Engineer: The target is a TetR-family transcriptional regulator.

Target sequence: MLVRMTTNADGPQPRPRRRAPAGAAVLRADVTEAIRAAVFEELAAVGYARMSIEGIARRAGVGKTAVYRRWRSKLHLVLDVVSALAVQGLPAPDTGSLEGDLRLLYEVTSRALRHPVASQIIPDLQAEAARNPEIAEAMQKALREGQDGVASGIVAAAERRGEVSKDLDHDLALDLISGPLYWRSVVIRSPKLPKGYLASLARATAGALKAL

Starting binder, a minibinder: QKKKKLSFTEYVIGLMIGIQEYRRSKKNNDKMPDTYLEFLKELFKEYGDFDDEDLEEFLEFLDE

Predicted complex (target, then binder):
Amino acid sequence: MLVRMTTNADGPQPRPRRRAPAGAAVLRADVTEAIRAAVFEELAAVGYARMSIEGIARRAGVGKTAVYRRWRSKLHLVLDVVSALAVQGLPAPDTGSLEGDLRLLYEVTSRALRHPVASQIIPDLQAEAARNPEIAEAMQKALREGQDGVASGIVAAAERRGEVSKDLDHDLALDLISGPLYWRSVVIRSPKLPKGYLASLARATAGALKAL
Amino acid sequence: QKKKKLSFTEYVIGLMIGIQEYRRSKKNNDKMPDTYLEFLKELFKEYGDFDDEDLEEFLEFLDE
């Protein structure tokens, strides 16, 4: 099946011909998604601390009332947006070897770290998490449902193939898999990886996991 | 109103699926590998400060 490439250039979807039920309980999904998209853009532009409901509404082309009908506060809106960062249905690499699976993961991860969500929004929210336990919890949940899920699948497949011990410290394995690219890209902020870096990292990480 | 770009989820899923489908298509002599390759090259343009050398290294990886 081809992977679809889509850009959402369209505004809200056409409304149903039927009159909506009475009251404000029925919310249009196209408006909700427009607001969510505006939140990502606003977070990338100004960060959590400077983000405002007015700015989000302006970017989404809606009134502030439409935003408040959906979320009680800036915090609740951001928590909803963070929960949507969990990447569901992501196929685990299946190359036949631990090193090959890690190499594929690293090719994806190194490029994903260039997306504004990873390069701007997540680091800003991680800084806010130091002062806000609800943000910290939401970030941890999104990480476990996304990248850690794939990494766990890689380790499990390597165990089934006999490449690593089934007594492997799983948390240590995940730290070794995830840590170096995060350090290089987010902490050090290297603008360019050396030639062959991802291949070398995959080989080194596979060796480390096999030695555990 | 600005042009819409791929969401983070779409970008990550597109990369993971695109790489694996490209390789599957090549292995199976499918007639679609150029379509997957063109898609992956477009993803590079979406959020790239990768240069031509980075692209060539990625293309070599795809064919391993």

Every structure and every binding effect discussed here is calculated; none has been measured.

Engineer: The first step pairs p.Ser7Lys, in the loop before helix 1, with p.Tyr11Phe, in helix 1. One adds a positive charge and the other removes a hydroxyl. What happens?

Analyst: Predicted affinity is essentially unchanged, so the starting design stays the current lead. Residue 7 only grazes the target's His115, as serine or as lysine. Tyr11 packs against target residues Arg111, Ala112 and His115, and Phe11 keeps all three. The likely reason is that the aromatic ring supplies most of this contact, with the hydroxyl adding little. Elsewhere, the binder's Asp54 gains a salt bridge with Arg114, while Glu57 stops packing on Lys195.

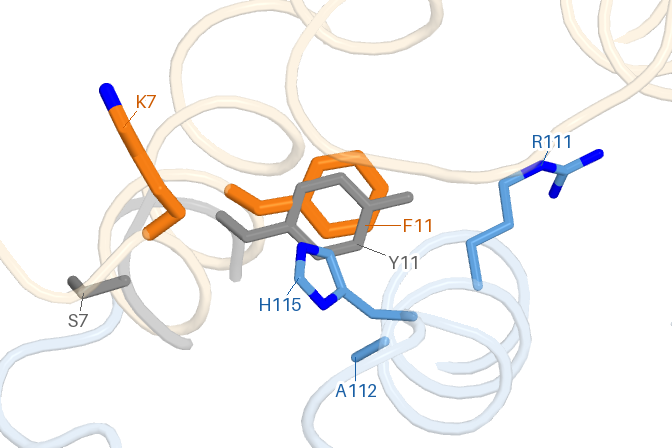
Close-up of p.Tyr11Phe and p.Ser7Lys, with the old side chains in gray, the new ones in orange and target residues Arg111, Ala112 and His115 in blue. The close-ups each come from a single predicted structure, whose polar contacts are dashed; some don't hold up in repeat predictions, and the text doesn't count them.

Engineer: Now p.Ser7Thr alone. It keeps the hydroxyl and adds a methyl group. Does that matter?

Analyst: No real change is predicted, and the current lead stays. Thr7 brushes His115 as lightly as Ser7 does. A single methyl group probably has little to act on at the edge of the interface.

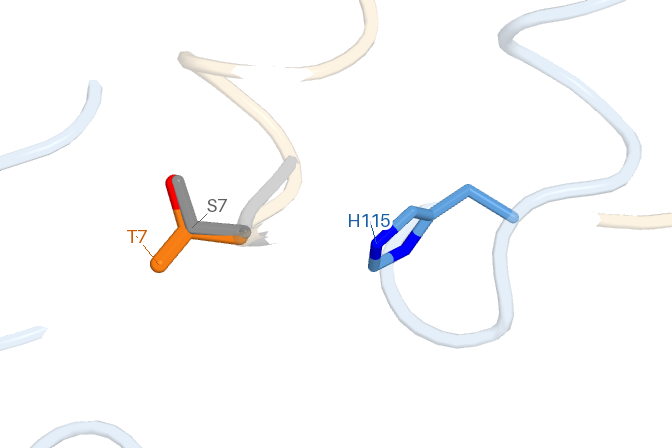
Close-up of p.Ser7Thr, with target residue His115.

Engineer: The next step brings back p.Tyr11Phe, this time with p.Tyr36Val in helix 2, where a large aromatic side chain becomes a small aliphatic one.

Analyst: This pair gives a predicted loss, and the current lead is kept. Phe11 holds Arg111 and Ala112 but lets go of His115. Residue 36 has no steady target contact before or after. Glu57 also loses its packing on Lys195 and its hydrogen bond to the backbone of Gly196, although Tyr47 gains contact with Ala112. Since p.Tyr11Phe was neutral alongside p.Ser7Lys, p.Tyr36Val or the combination is under suspicion, but the contacts don't settle it.

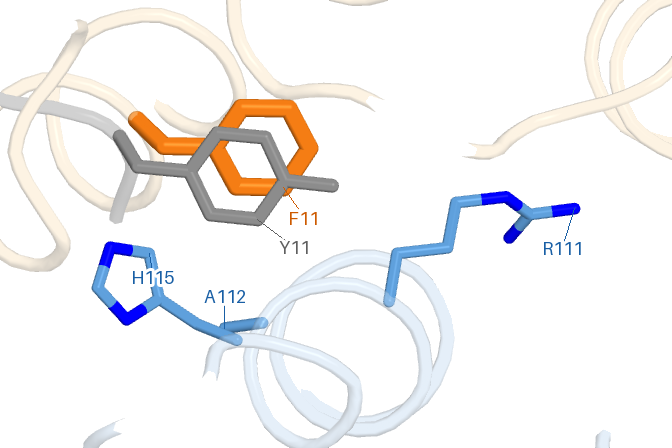
Close-up of p.Tyr11Phe, with target residues Arg111, Ala112 and His115.

Engineer: Four mutations come next: p.Leu6Lys in the first loop, p.Gly14Leu in helix 1, p.Tyr36Phe in helix 2 and p.Glu64Asp near the C-terminus.

Analyst: The modelled interaction gets much weaker, so nothing is carried forward. The model no longer settles on a trustworthy placement, which leaves no new contacts to interpret. In the current lead, the backbone of Leu6 hydrogen-bonds to His115 and Glu64 forms a salt bridge with Arg103, while Gly14 and Tyr36 have no steady target contact. Which mutation does the damage can't be told from this set.

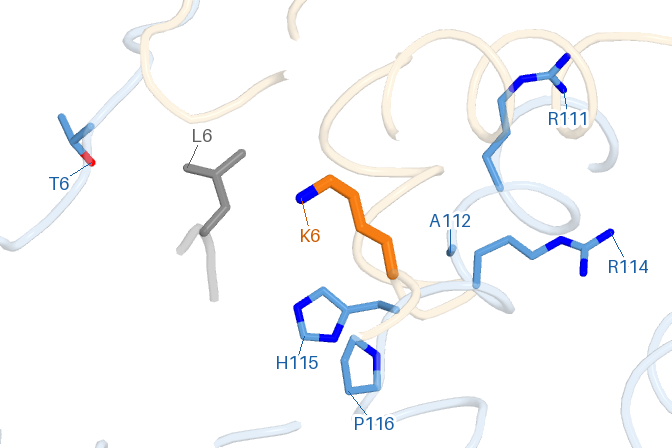
Close-up of p.Leu6Lys, the variant laid onto the earlier design's pose, with target residues Thr6, Arg111, Ala112, Arg114, His115 and Pro116.

Engineer: Another set of four: p.Tyr11Thr, p.Ile19Met and p.Gln20Val in helix 1, plus p.Phe61Leu in helix 3. Two aromatic rings disappear.

Analyst: Again there is a large predicted loss and no dependable placement; the current lead remains. Before the change, Tyr11 packs on Arg111, Ala112 and His115, Ile19 and Gln20 on Leu104, and Phe61 on Arg103, Leu104 and Glu107. Losing two broad rings may well cost packing, but the four mutations can't be separated.

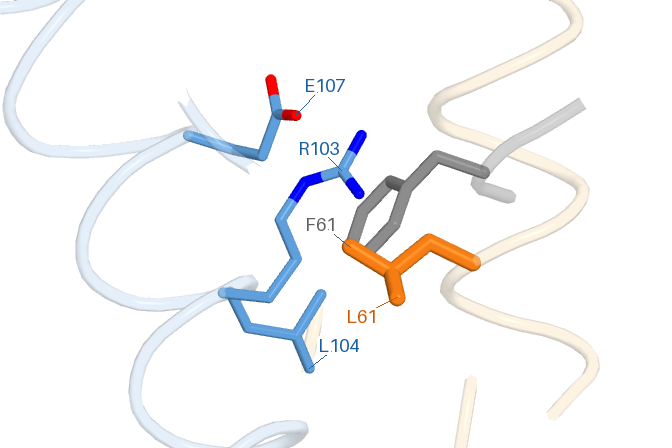
Close-up of p.Phe61Leu, with target residues Arg103, Leu104 and Glu107.

Engineer: Next is a single mutation in helix 1, p.Ile13Lys, which swaps a greasy side chain for a long, charged one.

Analyst: Predicted affinity is higher, and p.Ile13Lys becomes part of the current lead. Ile13 packs on Val87; Lys13 keeps that contact and adds Leu90. Lysine's long hydrocarbon stretch can probably lie against these residues while its charge stays near water. The binder's Met16 gives up Leu104, but that doesn't cancel the predicted gain.

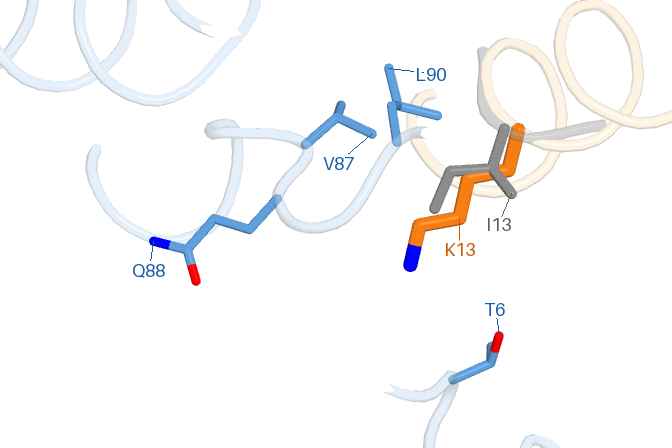
Close-up of p.Ile13Lys, with target residues Thr6, Val87, Gln88 and Leu90.

Engineer: On that new lead, p.Phe44Gln in helix 2 replaces a ring with a polar amide, and p.Glu53Gln in helix 3 removes a negative charge.

Analyst: The modelled interaction gets weaker, so both are dropped. Phe44 packs on Arg111, whereas Gln44 hardly reaches it. Residue 53 has only a slight contact with Lys195 either way. The backbone hydrogen bonds from Leu6 and Phe8 to His115 also vanish. A polar amide is probably a poorer packing partner than a ring here, though the two mutations were not tested apart.

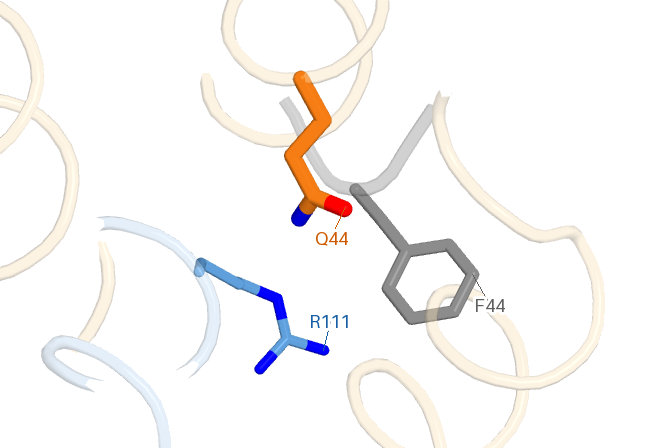
Close-up of p.Phe44Gln, with target residue Arg111.

Engineer: Now four together: p.Ser7Thr in the loop, p.Phe8Leu and p.Gln20Met in helix 1, and p.Phe61Tyr in helix 3.

Analyst: This set brings a predicted gain, and all four join the current lead. Leu8 keeps the contacts of Phe8 with Val87, Ala112, His115 and Val117, along with the backbone hydrogen bond to His115. Residue 20 trades packing on Leu104 and a hydrogen bond to the backbone of Pro91 for packing on Pro91 and Pro93. Tyr61 keeps Arg103 and Glu107 but loses Leu104. Methionine's greasy, flexible chain plausibly suits the prolines, yet credit belongs to the set. Only p.Ser7Thr has been seen alone, and it was neutral then.

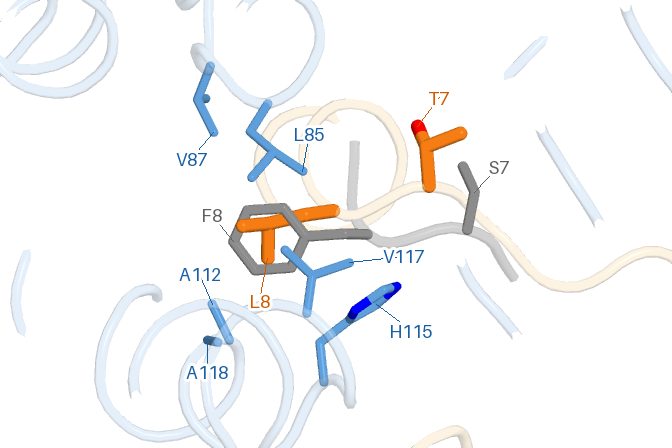
Close-up of p.Phe8Leu and p.Ser7Thr, with target residues Leu85, Val87, Ala112, His115, Val117 and Ala118.

Engineer: Position 8 changes again with p.Leu8Tyr, next to p.Thr9Gln. Both sit at the start of helix 1, and both side chains get larger.

Analyst: Predicted affinity holds level, so the current lead is unchanged. Tyr8 keeps the packing of Leu8, adds Leu85 and Ala118, and hydrogen-bonds to the backbone of Ala112. Gln9 packs on Ala84 and Val87 and hydrogen-bonds to the backbone of Ala84. Against that, the backbone hydrogen bonds of residues 6 and 8 to His115 are lost. More contacts don't bring a better prediction here, and the contacts don't show why.

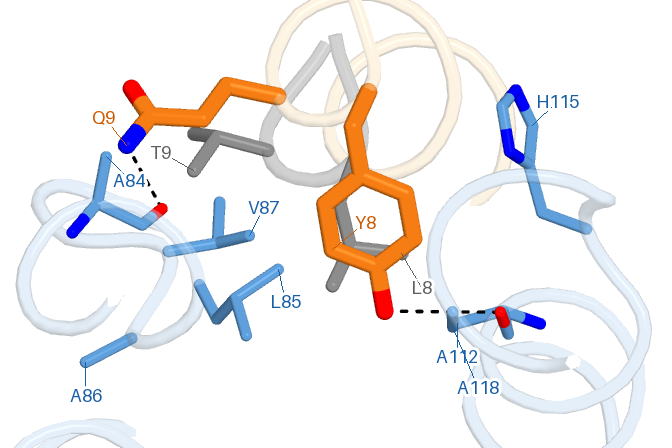
Close-up of p.Leu8Tyr and p.Thr9Gln, with target residues Ala84, Leu85, Ala86, Val87, Ala112, His115 and Ala118.

Engineer: What if residue 8 shrinks instead? This step combines p.Leu8Val with p.Asp49His in the loop before helix 3.

Analyst: Predicted affinity is lower, and the current lead stands. Val8 has no steady target contact, where Leu8 packs on Val87, Ala112, His115 and Val117. His49 gains packing on Pro116, while Tyr47 loses both Pro116 and Arg114. Valine is probably too short to fill the space, although p.Asp49His may share the blame.

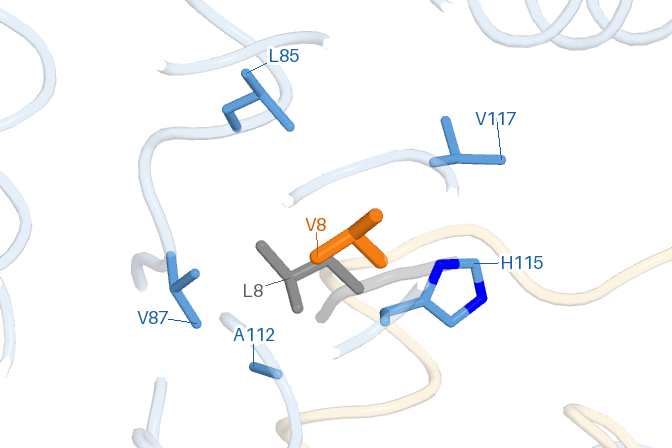
Close-up of p.Leu8Val, with target residues Leu85, Val87, Ala112, His115 and Val117.

Engineer: A single mutation in helix 3 follows: p.Phe58Leu, aromatic to aliphatic.

Analyst: It costs predicted affinity, so Phe58 is retained. The phenylalanine packs on Arg111; the leucine scarcely meets it. New salt bridges from Asp54 to Arg114 and from Glu60 to Lys195 don't make up the difference. The smaller, non-aromatic side chain likely covers the arginine less well.

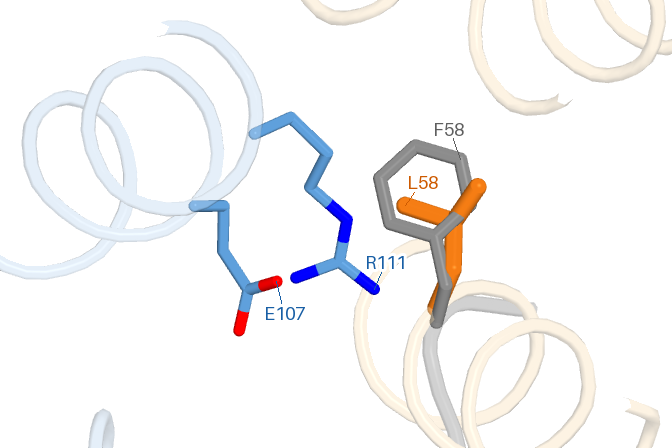
Close-up of p.Phe58Leu, with target residues Glu107 and Arg111.

Engineer: The same kind of exchange now comes in helix 2: p.Phe44Leu, on its own.

Analyst: There is no meaningful change in the prediction, and the current lead stays put. Leu44 still packs on Arg111, and its backbone now hydrogen-bonds to that residue. Leucine seems to be greasy enough to serve here without a ring. Small gains and losses elsewhere, such as Met16 leaving Leu104, appear to balance.

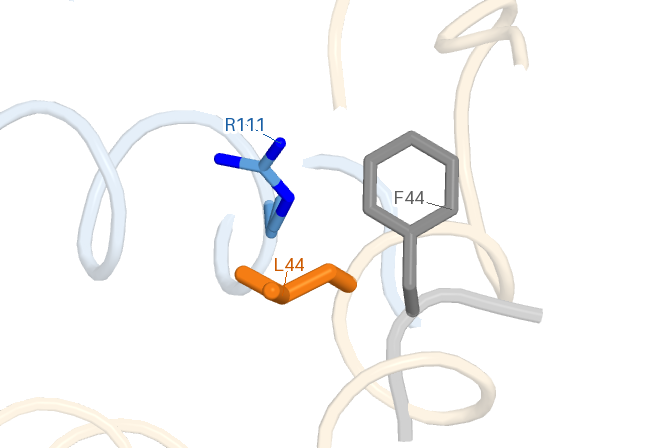
Close-up of p.Phe44Leu, with target residue Arg111.

Engineer: Four mutations again: p.Val12Tyr and p.Gly14Trp in helix 1, p.Phe44Glu in helix 2 and p.Glu64Asp near the C-terminus.

Analyst: The predicted loss is large, and none of them is kept. Tyr12 actually gains contacts, adding Val108, Thr109 and Ala112 to Val87 and Leu90, plus a hydrogen bond to Thr109. Glu44, however, loses Arg111 despite its opposite charge, and Asp64 loses the salt bridge with Arg103. Residue 14 touches nothing steadily in either form. Asp64's shorter side chain may fall short of Arg103, but the overall loss can't be assigned to one mutation.

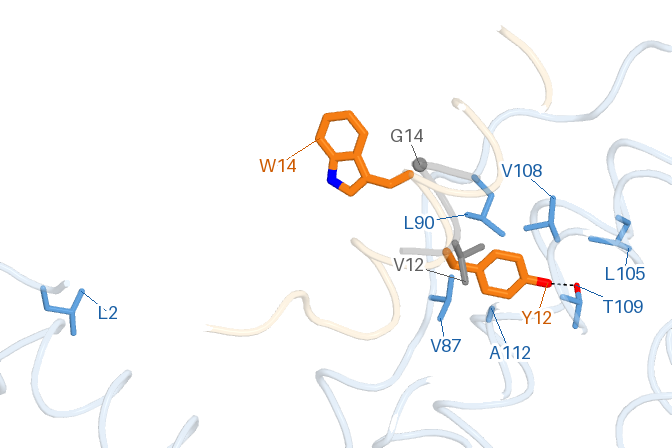
Close-up of p.Val12Tyr and p.Gly14Trp, with target residues Leu2, Val87, Leu90, Leu105, Val108, Thr109 and Ala112.

Engineer: This step joins two mutations seen before, p.Leu8Tyr in helix 1 and p.Phe44Leu in helix 2, without p.Thr9Gln.

Analyst: The modelled interaction gets stronger, and the pair enters the current lead. Tyr8 again adds Leu85 and Ala118 to the packing of Leu8, and the backbone of Leu44 hydrogen-bonds to Arg111. The binder also shifts its pose: Tyr11 trades Ala112 for His115, and Val12 picks up Ala112. Tyrosine's larger ring plausibly fills more of this surface. p.Phe44Leu alone was neutral, but p.Leu8Tyr has never been isolated, so the gain belongs to the pair.

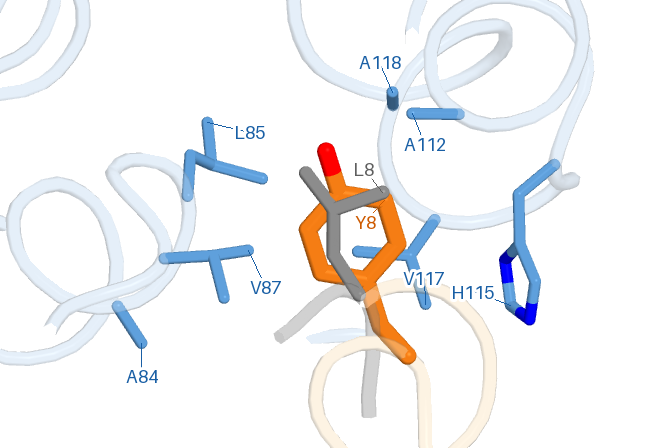
Close-up of p.Leu8Tyr, with target residues Ala84, Leu85, Val87, Ala112, His115, Val117 and Ala118.

Engineer: Next, p.Tyr47Leu, in the loop after helix 2, removes another ring.

Analyst: A predicted loss follows, so Tyr47 remains. It packs on Arg111, His115 and Pro116. Leu47 keeps the first two, gains Arg114 and a backbone hydrogen bond to it, but drops Pro116. Asp51 also loses its salt bridge with Lys195. The broad aromatic ring is probably the better fit beside proline.

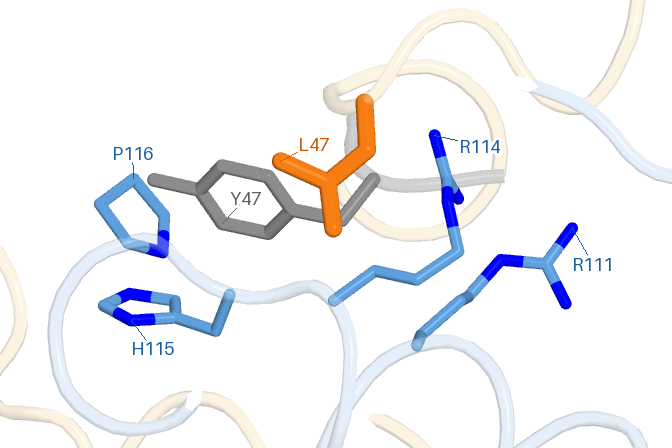
Close-up of p.Tyr47Leu, with target residues Arg111, Arg114, His115 and Pro116.

Engineer: Two polar replacements now: p.Tyr8His in helix 1 and p.Asp49Thr in the loop before helix 3.

Analyst: Predicted affinity is much lower, and the current lead is untouched. His8 keeps only Ala112 from Tyr8's wide set of contacts. Asp49 has a salt bridge with Arg114, packing on Lys192 and a hydrogen bond to the backbone of Leu193; Thr49 just skims Arg114. Threonine has no charge to offer the arginine, and histidine is smaller and more polar than tyrosine. Either change could contribute.

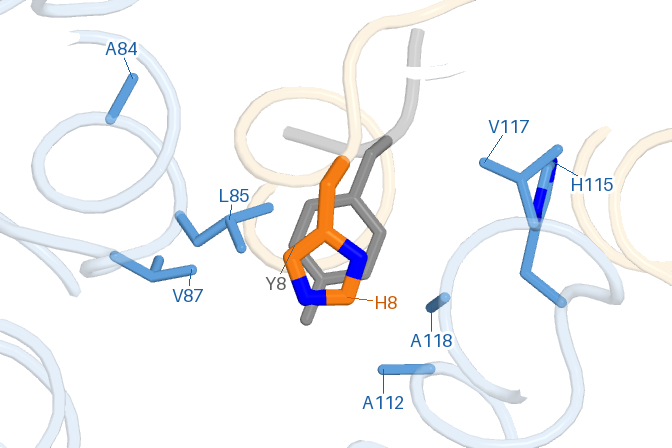
Close-up of p.Tyr8His, with target residues Ala84, Leu85, Val87, Ala112, His115, Val117 and Ala118.

Engineer: p.Lys3Ile, near the N-terminus, exchanges a charge for a greasy side chain. Any effect?

Analyst: Nothing notable is predicted, and Lys3 stays in the current lead. Neither side chain has a steady target contact, which fits the flat result.

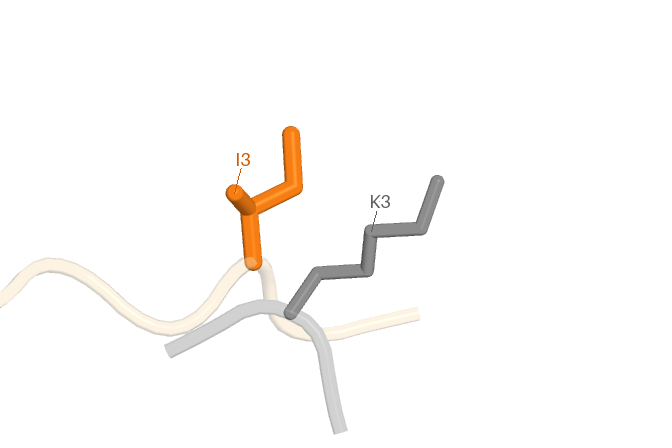
Close-up of p.Lys3Ile, with no target residue close enough to be drawn.

Engineer: And p.Leu15Arg, in the middle of helix 1, puts a positive charge where a greasy side chain was?

Analyst: It produces a large predicted loss, so Leu15 is kept. Leu15 packs on Val108 and Arg111. Arg15 still packs on Arg111 and hydrogen-bonds to the backbone of Glu107, but it loses Val108 and places like charges close together. That repulsion is the likely problem. Contacts made by Tyr8, Leu44 and Tyr47 weaken too.

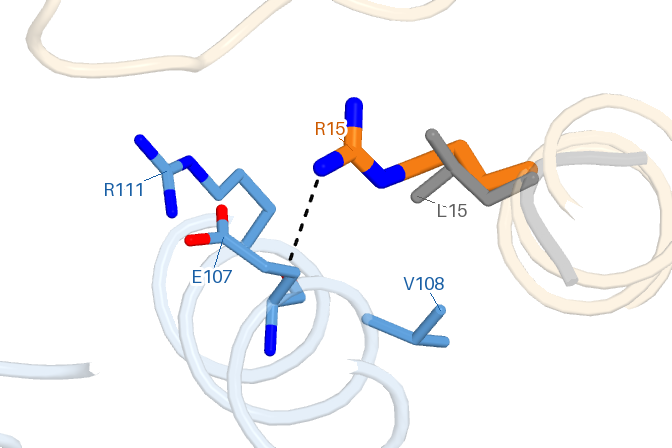
Close-up of p.Leu15Arg, with target residues Glu107, Val108 and Arg111.

Engineer: Which design finishes on top?

Analyst: The lead set by p.Leu8Tyr with p.Phe44Leu is the overall best, with a large predicted gain over the start. It differs from the start by p.Ser7Thr, p.Phe8Tyr, p.Ile13Lys, p.Gln20Met, p.Phe44Leu and p.Phe61Tyr.

Final binder: QKKKKLTYTEYVKGLMIGIMEYRRSKKNNDKMPDTYLEFLKELLKEYGDFDDEDLEEFLEYLDE

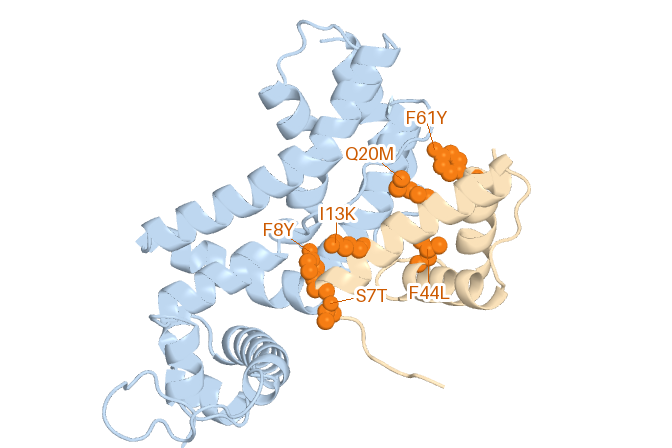
The whole final complex, with the target in pale blue, the binder in pale orange and the side chains that differ from the start as orange spheres.

Engineer: So what does this target want from a binder?

Analyst: The predictions favor a helix 1 that is mostly greasy where it meets the target. Position 8 needs a large side chain that packs well: tyrosine is in the best design, while valine and histidine appear in weaker ones, each alongside a change at Asp49. Position 15 should stay greasy, because a positive charge there meets Arg111. Position 13 favors lysine, the clearest single gain. Met16 and Met20 pack on the target's prolines, though methionine at 20 was tested only within a set.

Around Arg111, the predictions favor aromatic side chains at 47 and 58, where leucine alone costs affinity. Position 44 accepts leucine or phenylalanine; glutamine and glutamate did poorly there, in combination with other changes. At the rim, acidic residues suit the target's positive charges: Asp49 pairs with Arg114, and Asp51 and Asp54 with Lys195. Replacing Asp49 looks risky, though never tested alone.

The predictions advise against putting positive charge beside Arg111, shrinking side chains that fill the surface, or trusting contact gains by themselves. Changes at 3 and 7 matter little, but lack of contact is no guarantee of safety: sets that altered Gly14 or Tyr36 did badly, for reasons the contacts leave open.